Student: The target is a putative endonuclease containing a URI domain, from Bacteroidota: MFRPHYIYILRSQQDGTYYKGYTENYLRRLAEHNNGKSEFTSGKIPWELIYVEELPDIRSALIREKKLKKCKKEYFEWLVLQSSNVLNGNS

The starting nanobody is: QVQLQESGGGLVQPGGSLRLSCAASGSVSSLALRGWYRQAPGKQREPVAISYSSGGGFYAEPVKGRFTISRDNAQNKVYLQMNSLKPEDTAVYYCWLFDQRRLQNSWGQGTQVTVSS

The two are predicted to dock like this:
């Protein structure tokens, strides 16, 4: 059974706070955040999905997620425009 | 399906300015991402600027400080102010919209920008 591995970045529309996470389904996960199903993010709804990256396996994805949690916002602002972003119209 | 229409392209000398405008028709989600891409001859289409729904934007490095994206949500428009234009900016510029609720990309037909003496 094929299972995709995504890391993603959300931006809060309330205050611009970034949230980084891992998922197998980024659209379901976005809906969960915006329906208040996550304690950490429920206080800053609504969220918008700005970055999604697919990794080949869960180990790669978790390593990538951990790295993103240590990065500065300037890196995320650069990332949004890269071809690795599946939301990029160049897919 | 949202339809996008660009305007404001043209021929301009190096150092000049242009303002691109993009009108959207149809139902547009408040969570939609809006942006501008460009495609130069023989190259792949590349992102130029992306505006998130709450305002502000992300800019490609070659255009930082020269281009400004803005949006008017009440009129369903997005703009690209292009200053200090260079020959390297010559491309077809495409308006783009991503509807996060419908998971749909929408593209305009493109507007030519030519920077040449």
């Amino acid at each position: 059974m094929f299972r995709p591995h995504y890391i993603y970045i959300l931006r809060s529309q309330q205050d611009g706070t970034y949230y980084k996470g891992y998922t197998e389904n980024y659209l379901r996960r976005l809906a969960e955040h915006n329906n208040g199903k996550s304690e950490f993010t429920s206080g800053k709804i609504p969220w918008e999905l700005i970055y999604v990256e697919e990794l080949p396996d869960i180990r790669s994805a978790l390593i990538r997620e951990k790295k993103l949690k240590k990065c500065k916002k300037e890196y995320f602002e650069w990332l949004v425009l890269q071809s690795s972003n599946v939301l990029n119209g160049n897919s | 399906q949202v339809q996008l229409q660009e305007s404001g392209g043209g021929l301009v000398q190096p150092g000049g300015s242009l303002r691109l405008s993009c009108a959207a028709s149809g139902s547009v989600s408040s969570l939609a991402l809006r942006g501008w891409y460009r495609q130069a001859p023989g190259k792949q289409r590349e992102p130029v600027a992306i505006s998130y729904s709450s305002g502000g934007g992300f800019y490609a490095e070659p255009v930082k400080g020269r281009f400004t994206i803005s949006r008017d949500n009440a009129q369903n428009k997005v703009y690209l102010q292009m200053n200090s234009l260079k020959p390297e900016d010559t491309a077809v510029y495409y308006c783009w919209l991503f509807d996060q609720r419908r998971l749909q990309n929408s593209w305009g037909q493109g507007t030519q920008v030519t920077v040449s003496s």

Tutor: All structures and effects on binding described here are computer predictions, not laboratory measurements.

Student: Numbering each chain sequentially, what does Ser54His do in the nanobody's CDR2?

Tutor: Ser54 hydrogen-bonds to target Arg11 and rests against target Gln13. The variant scores below the starting design, our reference, and has no reliable placement. The ring may be too bulky here.

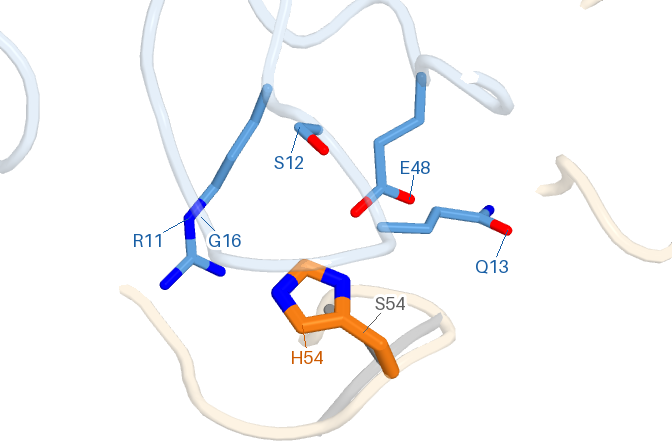
Ser54His near target Arg11 and Gln13, with the old side chain gray, the new one orange and target residues blue. In every panel, a dashed line is a polar contact in that particular model; the text follows the consensus of the predictions, so the two can differ.

Student: And Tyr59Trp, also in CDR2?

Tutor: Tyr59 only grazes target Leu81. Tryptophan scores far below the reference and leaves the binding mode uncertain. So faint a contact doesn't explain that drop.

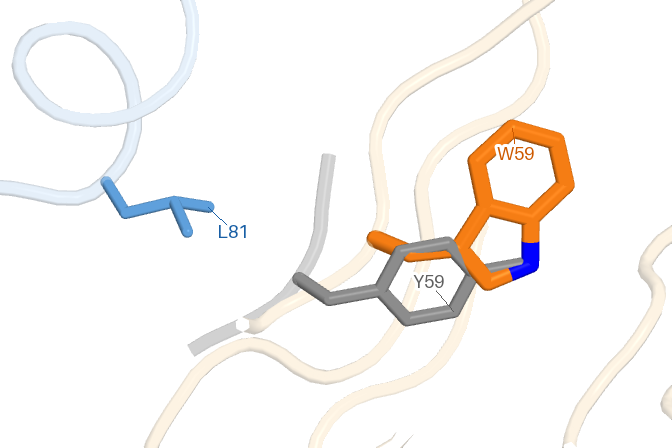
Tyr59Trp beside target Leu81.

Student: What about Gln100Asn in CDR3?

Tutor: Gln100 lies against target Leu49 and hydrogen-bonds to its backbone. This variant comes in below the reference, without a dependable pose. In this setting, the shorter amide may reach that backbone less easily.

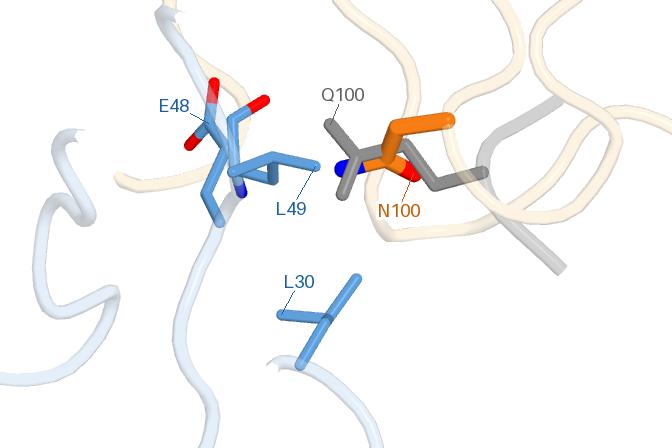
Gln100Asn near target Leu30, Glu48 and Leu49.

Student: How does Leu33Phe + Ser54Ile fare?

Tutor: Leu33, in CDR1, brushes target Glu48 and Leu49, while Ser54 bonds to target Arg11. The pair scores far below the reference, and no convincing complex emerges. Both add bulk, and isoleucine lacks serine's hydroxyl, but either could be responsible.

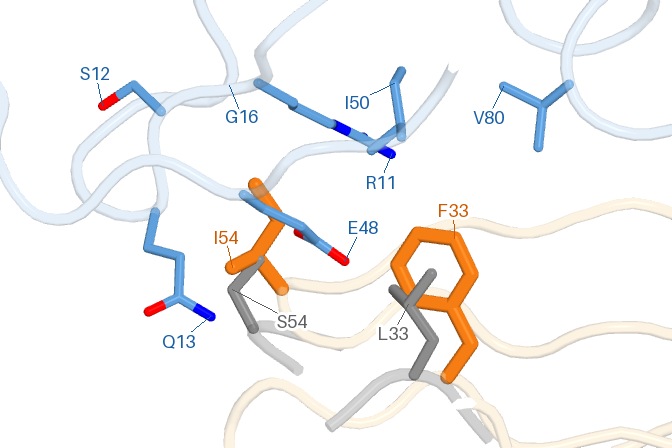
Leu33Phe + Ser54Ile around target Arg11, Gln13 and Glu48.

Student: What happens with Ile50Leu + Gln100Arg?

Tutor: Ile50, in CDR2, meets target Leu81, and Gln100 bonds to the backbone of target Leu49. The score falls far below the reference, with the docking unresolved. Altered branching could spoil the nonpolar fit, or arginine could be too long for its site.

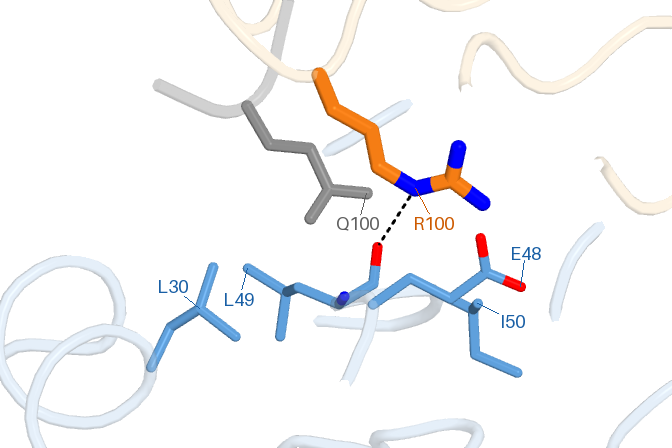
Gln100Arg near target Glu48, Leu49 and Ile50.

Student: And Tyr59Ala + Leu103Val?

Tutor: Tyr59 skims target Leu81, and Leu103, in CDR3, leans on target Leu27. Together they score below the reference and give no trustworthy pose. Tyr59 might support the nanobody's own structure, though this pair cannot establish that.

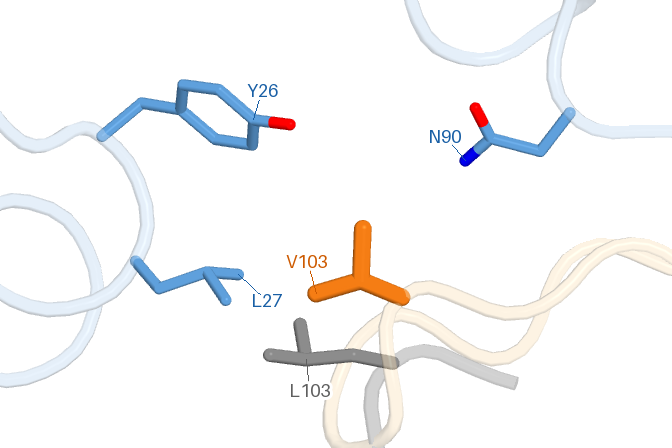
Leu103Val near target Tyr26 and Leu27.

Student: What does Leu31Pro do in CDR1?

Tutor: Leu31 lightly touches target Gln13. Proline scores about level with the reference. It settles against target Glu48, and the binder's Trp96 gains contact with target Asn88, but its Ser53 loses a hydrogen bond to target Gln13. These shifts plausibly cancel.

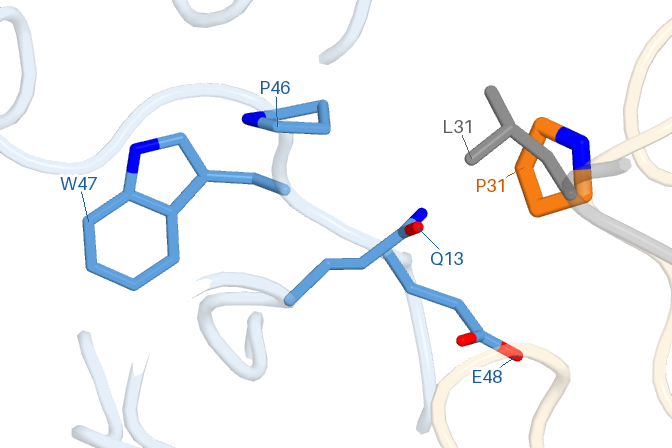
Leu31Pro near target Gln13, Pro46 and Glu48.

Student: What about Phe58Val in CDR2?

Tutor: Phe58 covers target Ile50, Glu77, Val80 and Leu81. Valine scores above the reference and replaces it. It keeps the contacts with target Glu77, Val80 and Leu81, while the binder's Tyr52 takes over target Ile50 and gives up its hydrogen bond to target Arg11. A smaller nonpolar group probably lets the loop settle against this helix and neighboring strand.

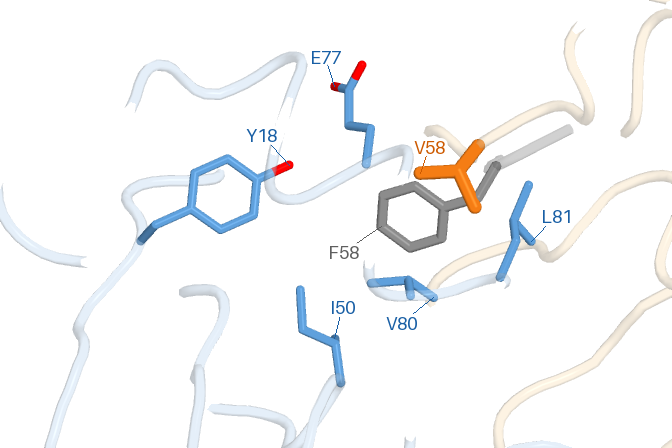
Phe58Val among target Ile50, Glu77, Val80 and Leu81.

Student: With Val58 in place, how does Ser53Asn do?

Tutor: Ser53, in CDR2, hydrogen-bonds to target Gln13 and Glu48. The variant roughly ties with the reference. Asparagine retains only a backbone hydrogen bond with target Glu48, suggesting that the other bonds are dispensable.

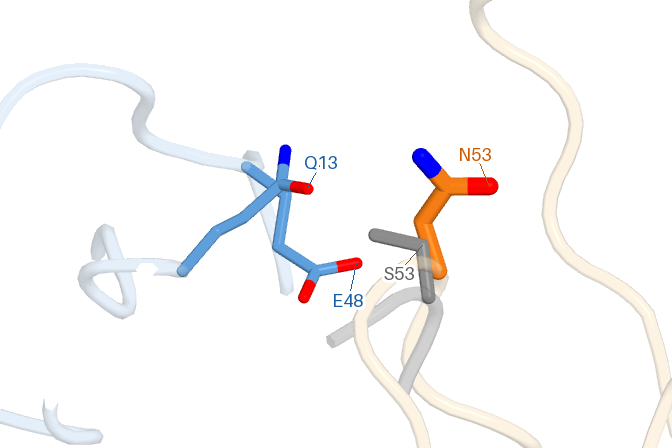
Ser53Asn beside target Gln13 and Glu48.

Student: And Ser54Gly + Leu103Asp?

Tutor: Ser54 still bonds to target Arg11, and Leu103 now lies against target Tyr26 and Leu27. The score is about unchanged, so the reference stays. Gly54 makes only glancing contacts, and Asp103 still meets target Leu27. Apparently neither the hydroxyl nor the leucine is essential.

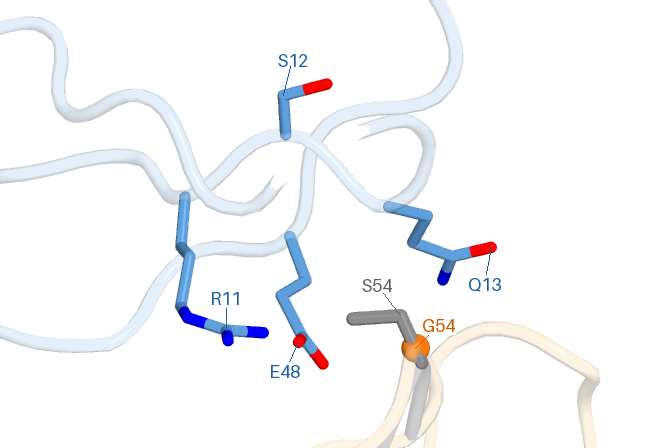
Ser54Gly near target Arg11, Gln13 and Glu48.

Student: What comes of Ile50Ser + Tyr52Gln?

Tutor: The binder's Ile50 touches target Leu81, and Tyr52 spans target Arg11, Glu48 and Ile50. This pair lands far below the reference, with no credible placement. Both mutations strip away nonpolar surface, a likely cost, though their shares are unknown.

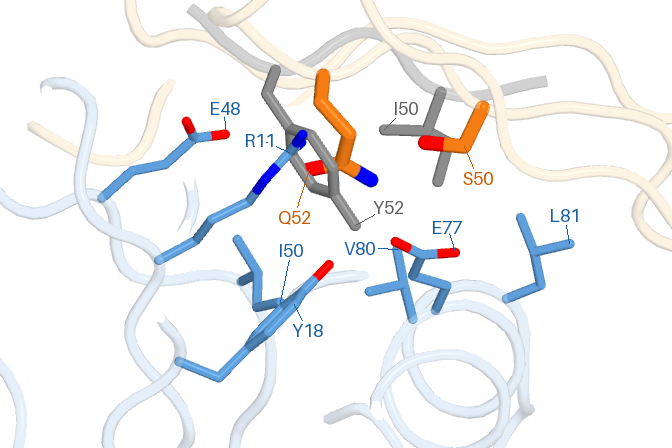
Ile50Ser + Tyr52Gln near target Arg11, Ile50 and Leu81.

Student: How about Ser54Asp + Gln100Asn?

Tutor: Ser54 bonds to target Arg11, and Gln100 to the backbone of target Leu49. The pair scores above the reference and is carried forward. Asp54 forms a salt bridge with target Arg11 and a backbone hydrogen bond with target Gln13. Asn100 keeps the bond to target Leu49 and also touches target Glu48. The binder's Ala32 gains a backbone bond with target Glu48, while its framework Tyr37 loses bonds to target Asn88 and Gly89. Charge pairing is a plausible benefit, since Gln100Asn alone scored lower, but that was before Val58, so the credit remains shared.

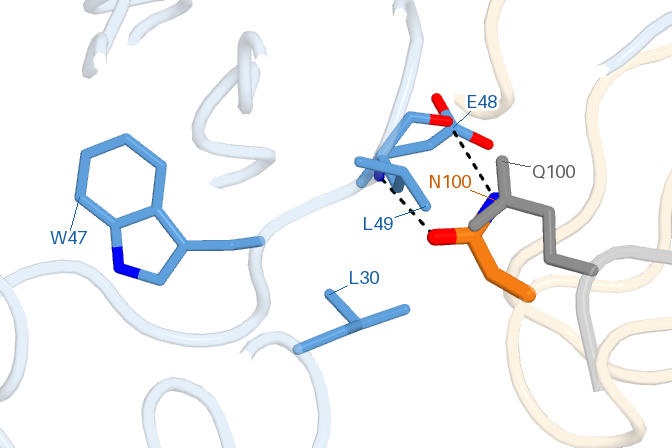
Gln100Asn near target Trp47, Glu48 and Leu49.

Student: What does Leu33Asp + Tyr52Glu do?

Tutor: Leu33 now rests on target Glu48 and Ile50, and Tyr52 on target Arg11 and Ile50. The variant scores far below the reference, and its position is uncertain. The added acids may repel target Glu48 and cover target Ile50 poorly.

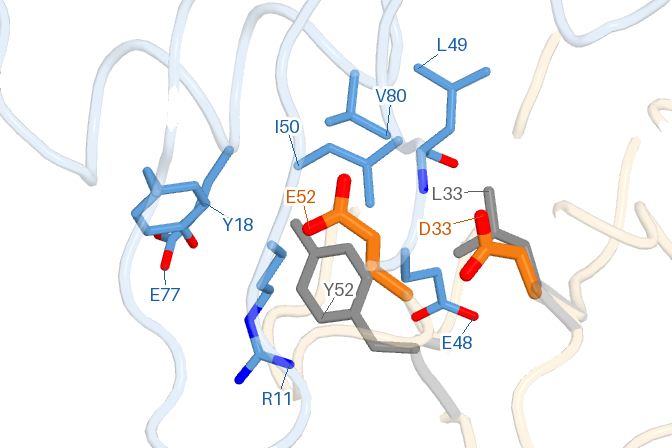
Leu33Asp + Tyr52Glu laid onto the earlier design's pose, near target Arg11, Glu48 and Ile50.

Student: And Leu31Trp + Asn100Glu?

Tutor: Leu31 contacts target Gln13 and Glu48, while Asn100 bonds to the backbone of target Leu49. These mutations score below the reference. Trp31 merely brushes target Glu48, and Glu100 loses the backbone bond and only grazes target Leu27. Unlike an amide, a carboxylate cannot donate a hydrogen bond, which may matter, though tryptophan's bulk could too.

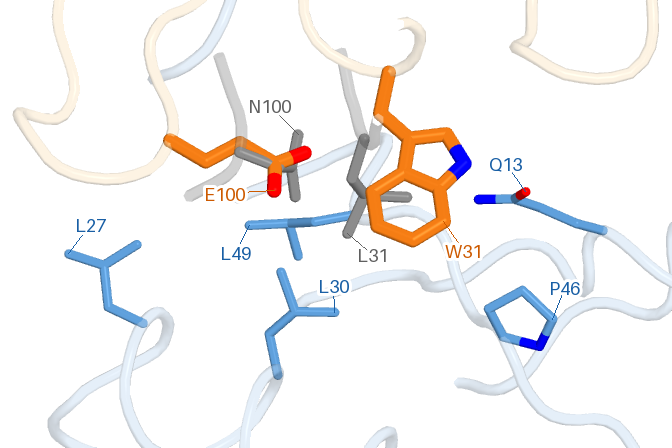
Leu31Trp + Asn100Glu near target Gln13, Leu27 and Leu49, with the old binder laid onto the new pose.

Student: What about Phe98Asn in CDR3?

Tutor: Phe98 sits against target Leu87. Asparagine puts the score below the reference. It hydrogen-bonds to that leucine's backbone, and the binder's Tyr37 regains its bonds, but its Ala32 and Asp54 lose their backbone bonds to the target. The new polar contacts seem a poor trade for the aromatic ring.

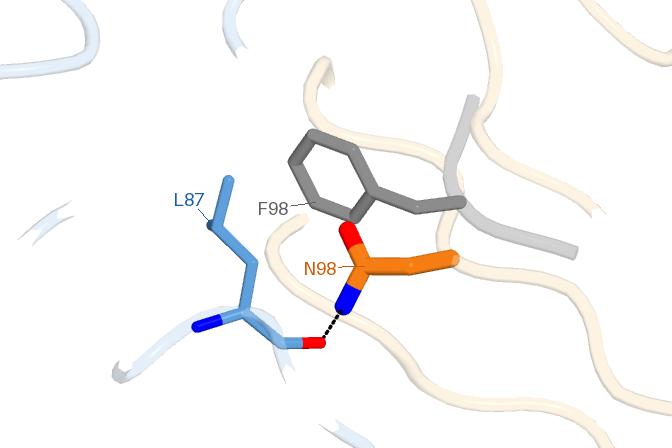
Phe98Asn beside target Leu87.

Student: How does Phe98Ile + Asn105Met compare?

Tutor: Phe98 meets target Leu87, and Asn105, also in CDR3, skims target Leu87, Asn88 and Gly89. The result is far below the reference. Ile98 still touches target Leu87, Met105 finds no lasting contact, and the same backbone bonds disappear. Nonpolar character alone may not replace the ring, but methionine could share the blame.

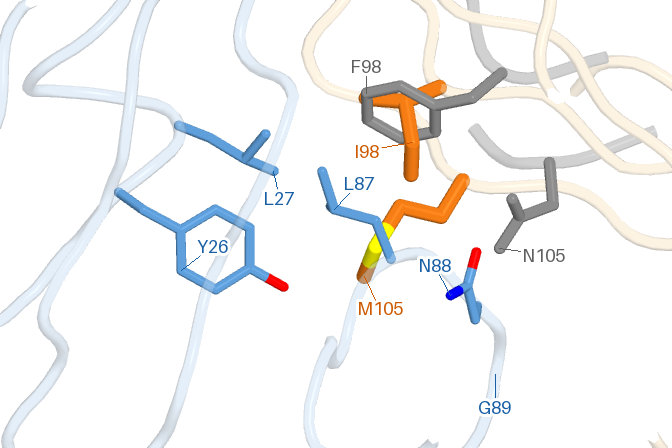
Phe98Ile + Asn105Met near target Leu27, Leu87 and Asn88.

Student: And Trp96Phe?

Tutor: Trp96, in CDR3, lies against target Asn88. Phenylalanine scores below the reference. It keeps that contact, and the binder's Tyr37 bonds to target Asn88, but its Ala32 loses the backbone bond with target Glu48. The larger ring may help position the loops, though the contacts leave this unclear.

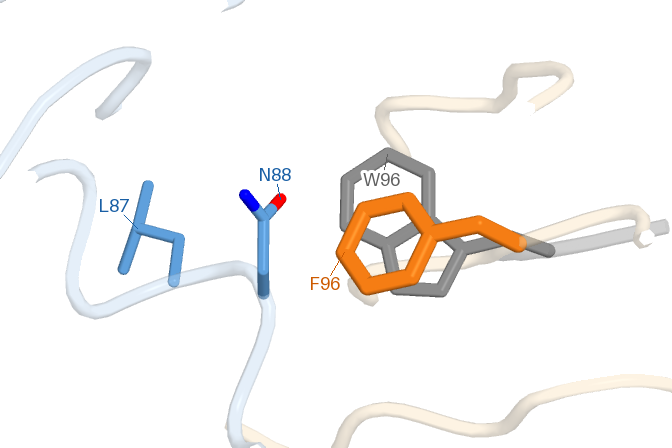
Trp96Phe near target Leu87 and Asn88.

Student: What happens with Leu33Thr + Asn105Gln?

Tutor: Leu33 touches target Glu48 and Ile50, while Asn105 has only faint contacts around target Asn88. Scoring above the reference, this pair becomes the new one. Thr33 hydrogen-bonds to target Glu48, and Gln105 remains peripheral. The binder's Tyr37 bonds to target Asn88 again, although its Ala32 and Asp54 lose their backbone bonds and its Ile50 leaves target Leu81. A small, neutral hydroxyl suits a carboxylate and may explain the gain, but neither mutation is tested alone.

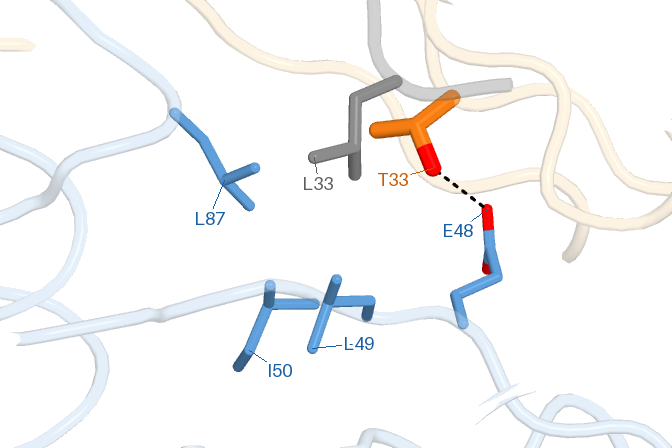
Leu33Thr near target Glu48, Leu49 and Ile50.

Student: And Tyr52Gly + Leu103Ala?

Tutor: Tyr52 spans target Arg11, Glu48 and Ile50, and Leu103 meets target Leu27 and Leu30. The variant scores far below the reference, with no well-defined complex. Losing the ring is the likelier cause, since position 103 tolerated aspartate earlier, but these mutations aren't separated.

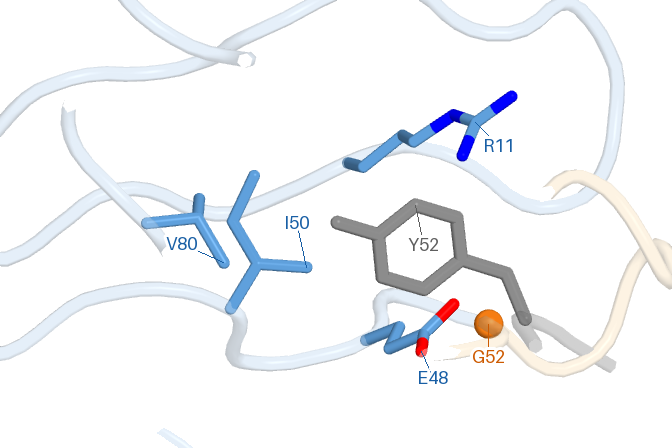
Tyr52Gly near target Arg11, Glu48 and Ile50.

Student: Which design comes out best overall?

Tutor: The one carrying Leu33Thr + Ser54Asp + Phe58Val + Gln100Asn + Asn105Gln. It scores far above the start, with a confidently predicted interface: QVQLQESGGGLVQPGGSLRLSCAASGSVSSLATRGWYRQAPGKQREPVAISYSDGGGVYAEPVKGRFTISRDNAQNKVYLQMNSLKPEDTAVYYCWLFDNRRLQQSWGQGTQVTVSS

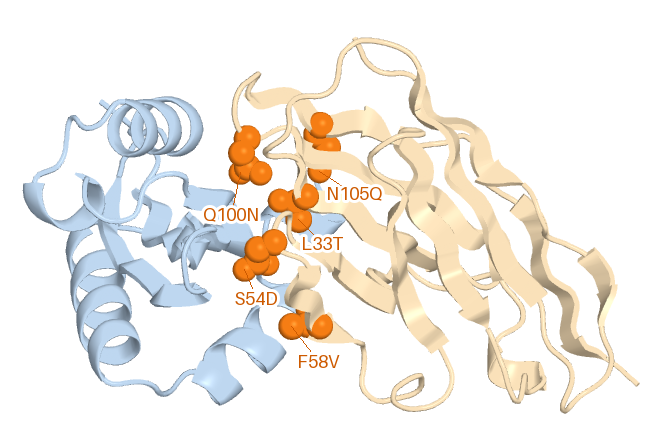
The final complex, with the target pale blue, the binder pale orange and the side chains that differ from the start as orange spheres.

Student: What does this target want from a binder?

Tutor: Along the target's strands, the predictions favor well-placed polar groups: Asp54 opposite target Arg11, small hydrogen-bond donors such as Thr33 beside target Glu48, and an amide at binder position 100 for the backbone of target Leu49. At the helices, they favor compact, nonpolar Val58 against target Glu77 and Leu81, and aromatic Phe98, which ends up against target Leu27, Leu30 and Leu49. They also favor keeping the binder's Tyr52 across target Arg11, Glu48 and Ile50, along with its Ile50, Tyr59 and Trp96. Binder positions 31, 53 and 103 appear more forgiving.

The predictions argue against bulk at binder position 54, acids at 33, 52 or 100, and removing the rings at 52 or 98, although much of that evidence comes from paired mutations.